Researcher: The target is an anti-sigma factor antagonist from an Acidobacteriota bacterium: MMQLEIGEKADVRIVRVKEAKLTYPNLSAFFAEVRQLVEGGTRKLLIDLSAVTYIDSASIGCLMDIYRLMQDRGGAVKLAGVQPRVETMISMTGVHKLIDLHREEGTALEAFGPAGGGKKKGKADA

The starting binder is a nanobody: QVQLVETGGGLVQPGGSLKLSCAASGSTSSIILMGWYRQAPGKQRELVATMFRNGIIESEDSVKGRFTISRDNAKNTVYLQMNSLKPEDTAVYYCNALKLGPPPRLYWGQGTQVTVSS

Predicted complex (target, then binder):
């Protein structure tokens, strides 16, 4: 069974993949977990791939299925913690034109910011 | 809508060779990769090799040097040349294709049996 950690920050649901490889054997369980969150009302979904060093073609297909699920529900999905090899694999397919990729979680969370007017580089006052 | 048909499976002796074919038909213009997976009895389906549209190839370490993926873009077909076959290569071999849209989807073939036995 695929190791996932489910979290939340503000109104963003975070699914952390705790596997070094995201590959075919675990995809149905992965998708089922995401589907359950979306049916439960999730509309801002962050998938954390920071532990993932390798992804295969079937897993990219699963990410596209998640994208479609979110779009159908008026939501959005973003990827965070994307390592260079995984970024290269996804980018070769053009899927990055559908699903935003972020190297860091913080940047991905900011991208979900307030509707329309949010600043990506806004100052944080301590 | 994409249909994938695998051919070329069969019975072969250890050390032998087979060439698998996977032909894609239907709305194929947005296919961005095609590849091969296999499933041995009692095991989970695993990657063998993938060919990306830009020509980049990914393959599993256990088959490197023995299996070669290639393609004929005019026929929307990928091939898997399997050399130096071993009994552990016995499996159902499945073709897949990833289409970027519309709609974005991963497609699978029905599979073709490869049996390596003396």
């Amino acid at each position: 069974m695929m190791q996932l950690e489910i979290g939340e920050k503000a109104d963003v649901r975070i699914v952390r993949v705790k596997e070094a490889k995201l590959t075919y054997p675990n995809l149905s369980a992965f998708f089922a977990e995401v589907r359950q969150l979306v049916e439960g009302g999730t509309r801002k979904l962050l998938i954390d791939l920071s532990a993932v060093t390798y992804i295969d073609s079937a897993s990219i297909g699963c990410l596209m299925d998640i994208y479609r699920l979110m779009q159908d529900r008026g939501g959005a999905v973003k990827l965070a913690g994307v390592q260079p090899r995984v970024e290269t694999m996804i980018s070769m397919t053009g899927v990055h034109k559908l699903i935003d990729l972020h190297r860091e979680e913080g940047t991905a969370l900011e991208a979900f910011g307030p509707a329309g007017g949010g600043k990506k580089k806004g100052k944080a006052d301590a | 809508q994409v249909q994938l048909v695998e051919t070329g499976g069969g019975l072969v002796q250890p050390g032998g060779s087979l060439k698998l074919s996977c032909a894609a038909s239907g709305s194929t213009s947005s296919i961005i990769l095609m590849g091969w997976y296999r499933q041995a009895p009692g095991k989970q389906r695993e990657l063998v090799a993938t060919m990306f549209r830009n020509g980049i190839i990914e393959s599993e370490d256990s088959v490197k040097g023995r299996f070669t993926i290639s393609r004929d873009n005019a026929k929307n077909t990928v091939y898997l040349q399997m050399n130096s076959l071993k009994p552990e290569d016995t499996a159902v071999y499945y073709c897949n294709a990833l289409k970027l849209g519309p709609p974005p989807r991963l497609y699978w073939g029905q599979g073709t049996q490869v049996t390596v036995s003396s």

How does it sit on the target?

Modeller: It has no reliable pose, so its contacts cannot be assigned. All structures and binding effects here are computed, not measured. Numbering runs sequentially along each chain, without an antibody scheme.

Researcher: If the binder carries S30G, in its CDR1 loop, does binding get stronger?

Modeller: No, predicted binding stays about the same. The pose remains uncertain, and the starting design stays the incumbent.

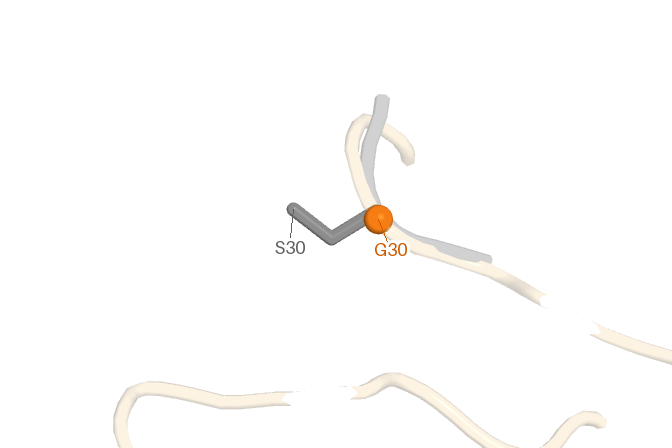
S30G, with the old binder laid onto the new pose, the old side chain gray and the new orange; target residues, blue in close-ups, are too distant to appear. Each close-up shows one of several predicted models, with close polar atoms joined by dashes; the description keeps to bonds found in a majority of the models.

Researcher: Is L100I, in CDR3, an improvement?

Modeller: No, it is predicted to be roughly equal. Moving the side chain's branch point does not settle the pose.

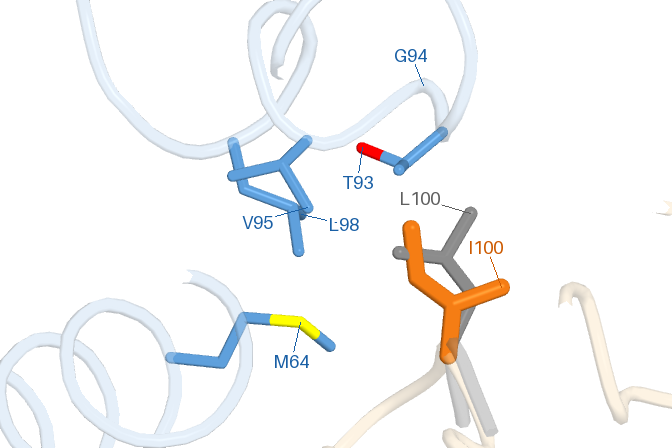
L100I beside target M64, T93, G94, V95 and L98.

Researcher: Does I32W, in CDR1, make the binder weaker?

Modeller: Yes, weaker in the prediction. Tryptophan may be too bulky, though there is no dependable pose to show it.

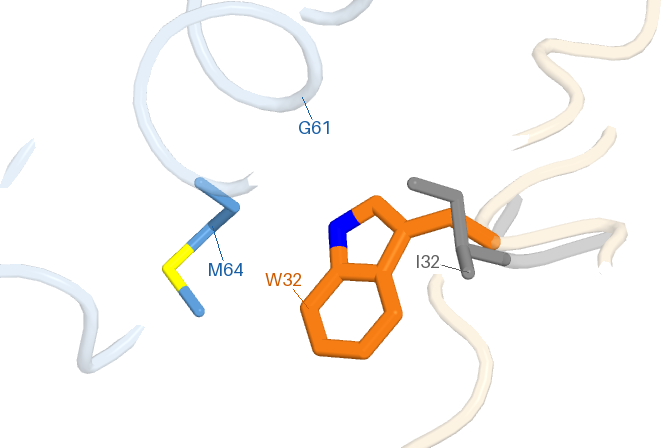
I32W near target G61 and M64, with the old binder laid onto the new pose.

Researcher: Which way does binding move with N96V, at the base of CDR3?

Modeller: Downward, as modelled. A polar amide becomes a branched hydrocarbon, but with the pose unresolved, contacts cannot explain the loss.

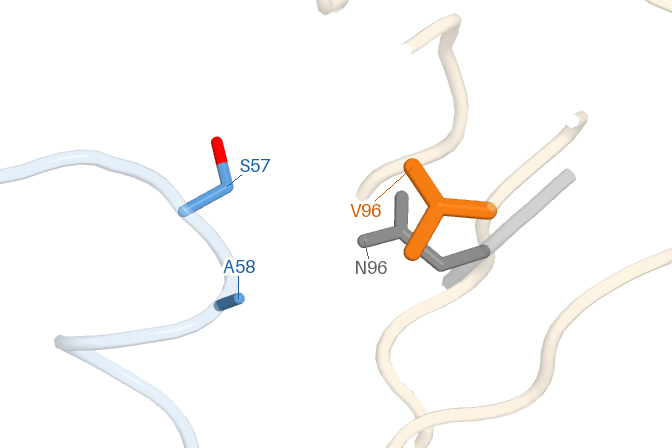
N96V with target S57 and A58.

Researcher: What happens with P104E, in CDR3?

Modeller: Binding is expected to deteriorate. The placement is still unclear; losing proline's ring may loosen the loop.

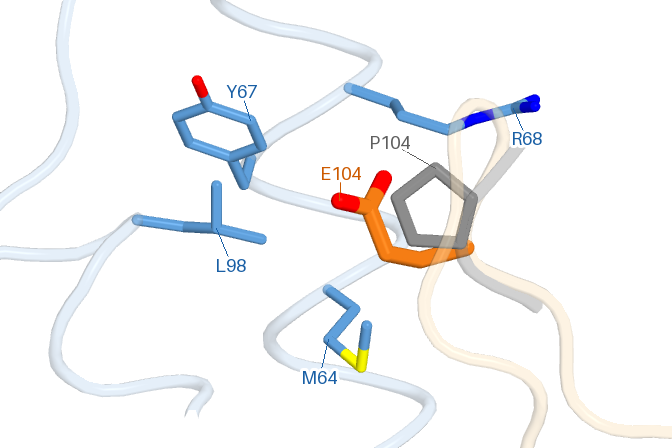
P104E among target M64, Y67, R68 and L98.

Researcher: Does F52A, in CDR2, give the target a stronger partner?

Modeller: No, a weaker one by prediction. The aromatic surface may be useful, but without a settled pose that is conjecture.

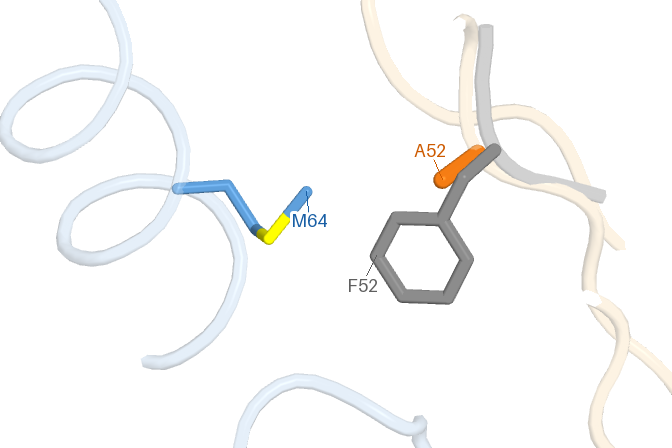
F52A near target M64, with the old binder laid onto the new pose.

Researcher: If the starting design carries K99S, in CDR3, does binding strengthen?

Modeller: Yes, predicted binding gets far stronger, and this mutant becomes the incumbent. A well-defined pose appears, yet S99 only grazes target M64. The gain plausibly comes from removing a long, charged side chain that hinders docking.

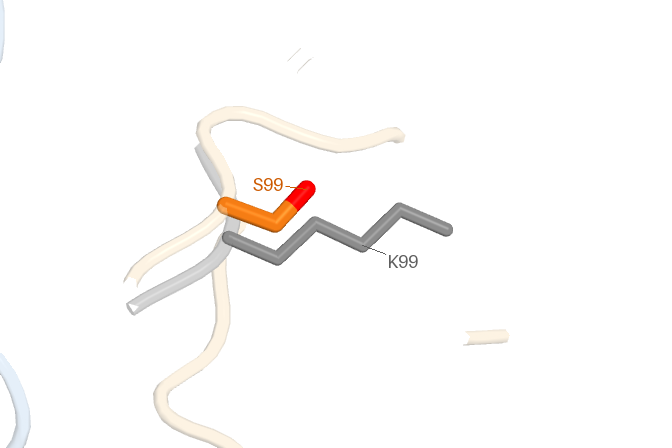
K99S, with no target residue near enough to draw.

Researcher: Does P104W improve on that incumbent?

Modeller: Binder P104 now rests against target M64, Y67, R68 and L98, and its backbone hydrogen-bonds to R68. The change is a large predicted step backward. Tryptophan keeps those neighbours but loses the hydrogen bond, and the binder's own L98 comes off target T93. Proline may hold the loop in a shape that fits.

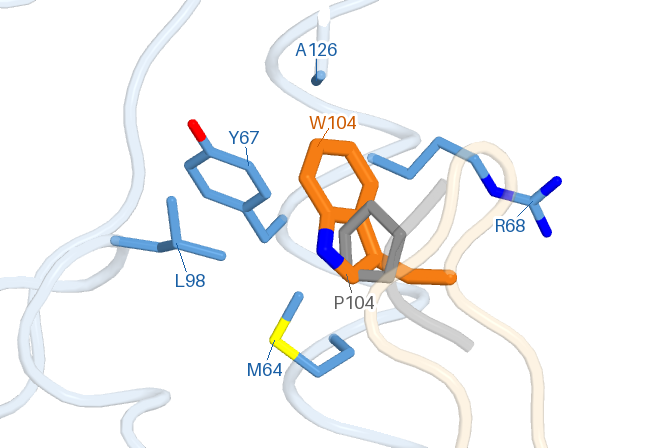
P104W with target M64, Y67, R68 and L98.

Researcher: Does P104K, replacing the same proline, weaken the binder?

Modeller: Yes, it is modelled as far weaker. Lysine keeps the backbone hydrogen bond and forms a salt bridge with target D125, but stops packing against Y67 and R68. The charge pair apparently cannot make up for proline's fit and rigidity.

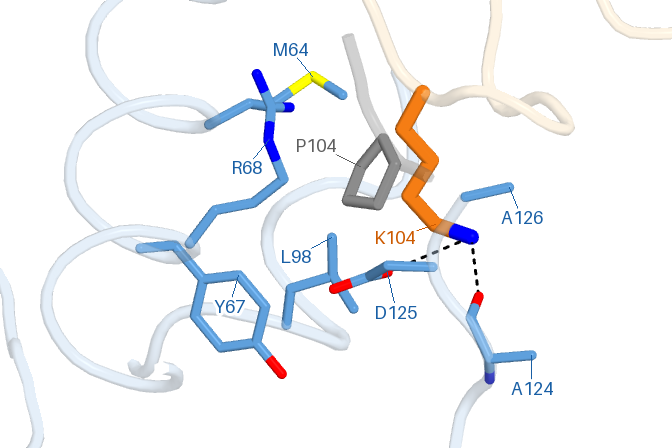
P104K with target M64, Y67, R68, L98 and D125.

Researcher: T50, in CDR2, just brushes target S57. Which way does T50A move binding?

Modeller: Sharply downward in the prediction. Alanine brushes S57 too, so the contacts do not explain the drop.

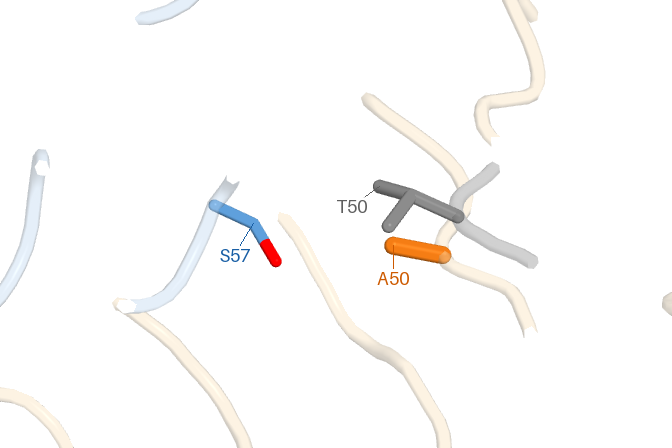
T50A beside target S57.

Researcher: E58, in CDR2, forms a salt bridge with target R85 and lies against M89. What happens with E58F?

Modeller: Computed binding deteriorates greatly, and the pose becomes unreliable. Phenylalanine cannot pair with a positive charge, so the change probably removes a polar anchor.

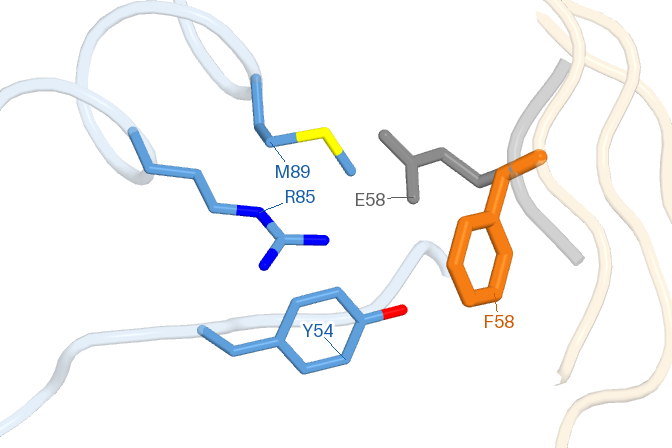
E58F laid onto the earlier design's pose, with target Y54, R85 and M89.

Researcher: L33, in CDR1, sits against target S57. Does L33F make a stronger partner?

Modeller: Yes, a stronger one as predicted, and it joins K99S in the incumbent. The ring keeps S57 and reaches target I60 and T93. Binder T50 now packs against S57, while binder L98 loses its packing with M64 and T93. The larger side chain seems to fill this space better.

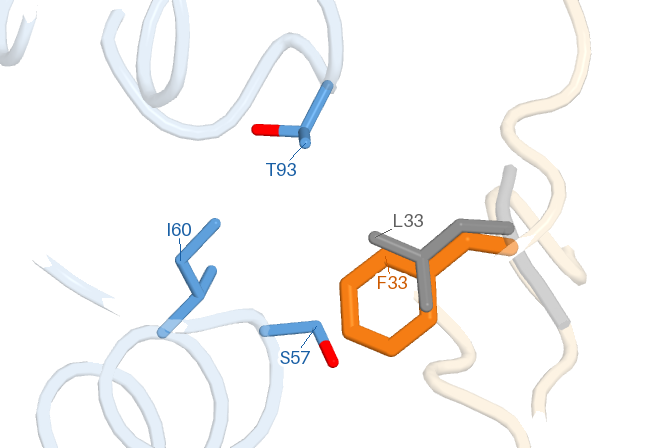
L33F against target S57, I60 and T93.

Researcher: L106, in CDR3, covers target A58 and G61. Does binding strengthen with L106E?

Modeller: No, it is predicted to weaken greatly. Glutamate keeps G61 but lies near target D65, and binder P104 loses its packing against R68. Binder L98 gains target G61 and M64, and binder W108 gains A58, but charge repulsion and the missing hydrophobic side chain probably outweigh that.

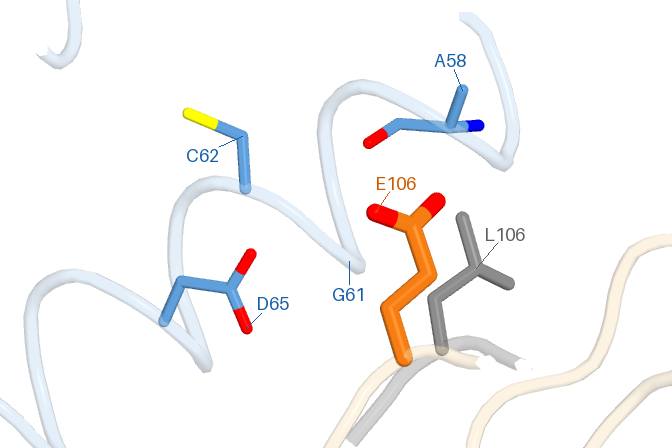
L106E with target A58, G61, C62 and D65.

Researcher: Is P104M an improvement, replacing the proline that meets target M64, Y67, R68 and L98?

Modeller: No, a large step backward in modelled binding, with no trustworthy pose. Hydrophobicity alone seems insufficient, and all four replacements suggest that proline's constrained backbone matters.

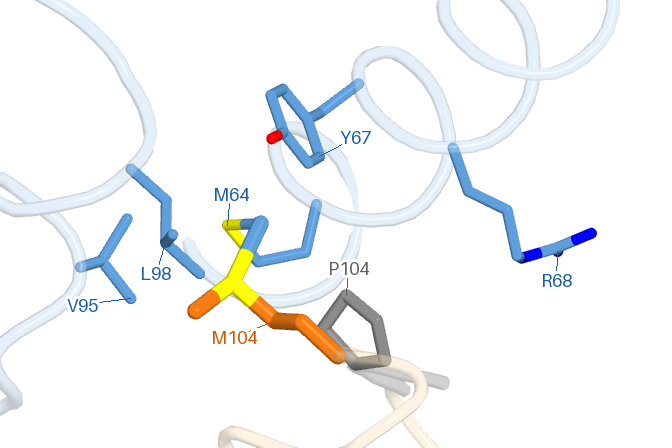
P104M with target M64, Y67, R68, V95 and L98.

Researcher: I56, in CDR2, leans on target M92. Does I56A weaken the binder?

Modeller: No, predicted binding is essentially unchanged, and the incumbent stays. Alanine hardly reaches M92, suggesting that this contact contributes little.

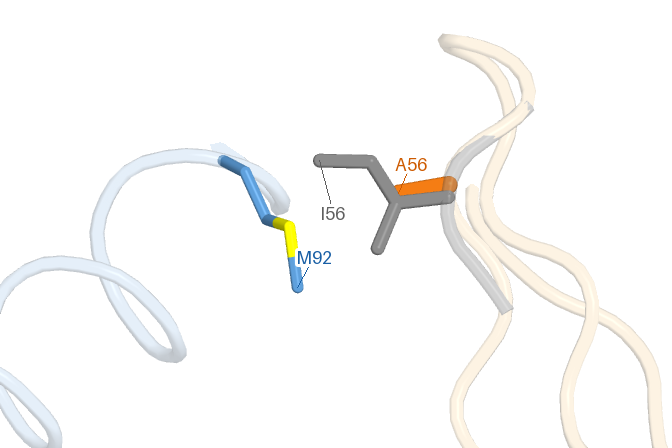
I56A beside target M92.

Researcher: N54, also in CDR2, skims target M92. Which way does binding go with N54Y?

Modeller: Steeply downward, as computed. Tyrosine finds no stable contact, although binder R53 gains a hydrogen bond to the M92 backbone. The contacts leave the loss unexplained; asparagine may suit the loop's turn.

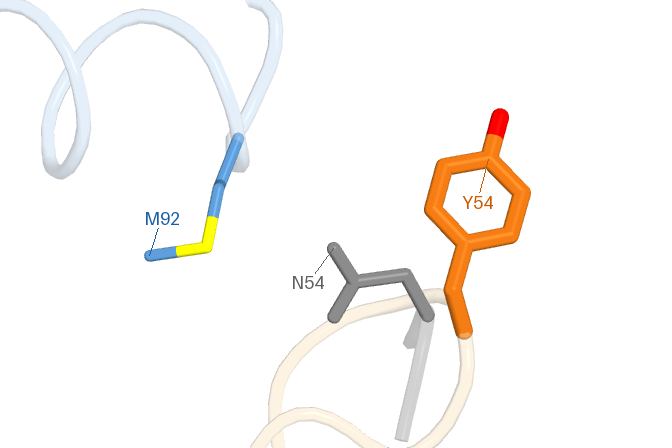
N54Y near target M92.

Researcher: I32, in CDR1, rests on target T93. What happens with I32V?

Modeller: Binding is expected to improve, and the change is carried forward. Valine also rests on T93, so no new contact accounts for it. Given the earlier loss with tryptophan, a compact side chain may fit more easily.

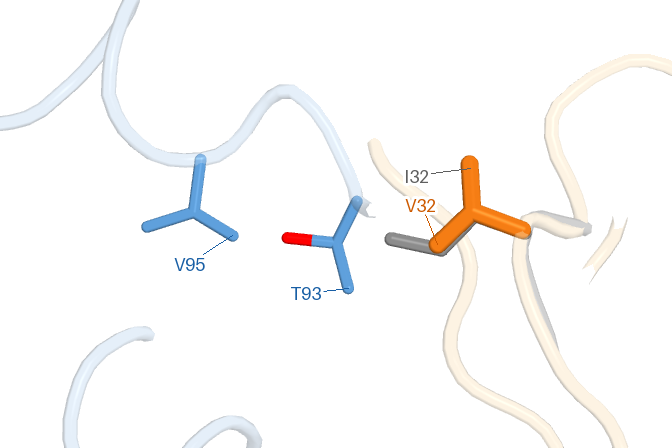
I32V with target T93 and V95.

Researcher: Binder L98, in CDR3, lightly touches target I60, G61, M64 and V95. Does L98Y make a stronger partner?

Modeller: No, a far weaker one by prediction, and the pose is no longer well defined. There may be no room for a larger, polar-tipped ring against this hydrophobic patch.

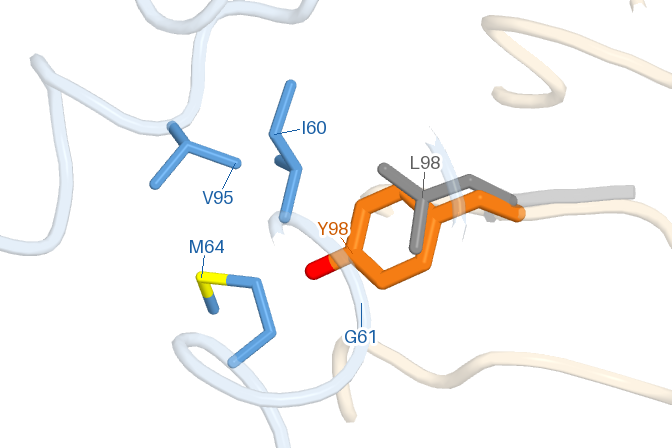
Binder change L98Y with target I60, G61, M64 and V95.

Researcher: Which design is best overall?

Modeller: The mutant combining I32V, L33F and K99S, which has a confidently modelled interface and is predicted to bind far better than the start: QVQLVETGGGLVQPGGSLKLSCAASGSTSSIVFMGWYRQAPGKQRELVATMFRNGIIESEDSVKGRFTISRDNAKNTVYLQMNSLKPEDTAVYYCNALSLGPPPRLYWGQGTQVTVSS

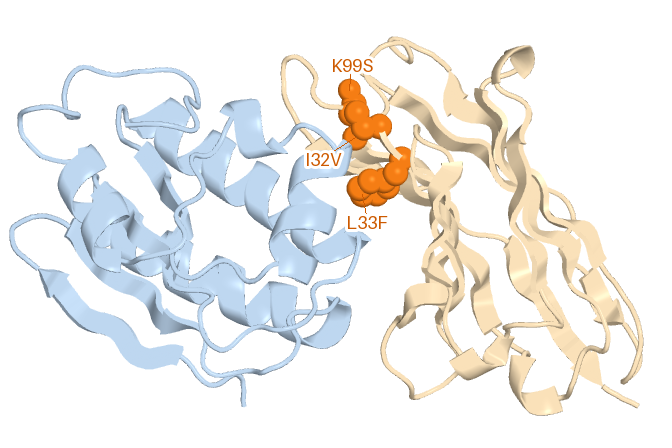
The final complex, with the target pale blue, the binder pale orange and side chains differing from the start as orange spheres.

Researcher: What does this target want from a binder?

Modeller: The predictions favor hydrophobic side chains sized to a mostly helical surface. Compact V32 and aromatic F33 meet target T93, with F33 also reaching S57 and I60, while binder F52 covers target M89, M92 and T93. In CDR3, P104 fits against target M64, Y67, R68 and L98, and nonpolar L106 lies over A58 and G61.

Polar contacts accompany this packing. Binder T50 hydrogen-bonds to target S57, and binder E58, earlier paired with R85, hydrogen-bonds to target Y54 in the final model. Framework Y37 hydrogen-bonds to target D56, S57 and the A58 backbone, and joins binder R45 and W108 against target Y24, though no mutant tests these framework residues.

The predictions also favor serine over lysine at binder position 99, and keeping T50, N54, E58 and P104, while position 56 tolerates alanine. They argue against large rings at binder positions 32 and 98, and against a negative charge at 106, near target D65. Even a residue that scarcely touches the target can shift predicted binding greatly.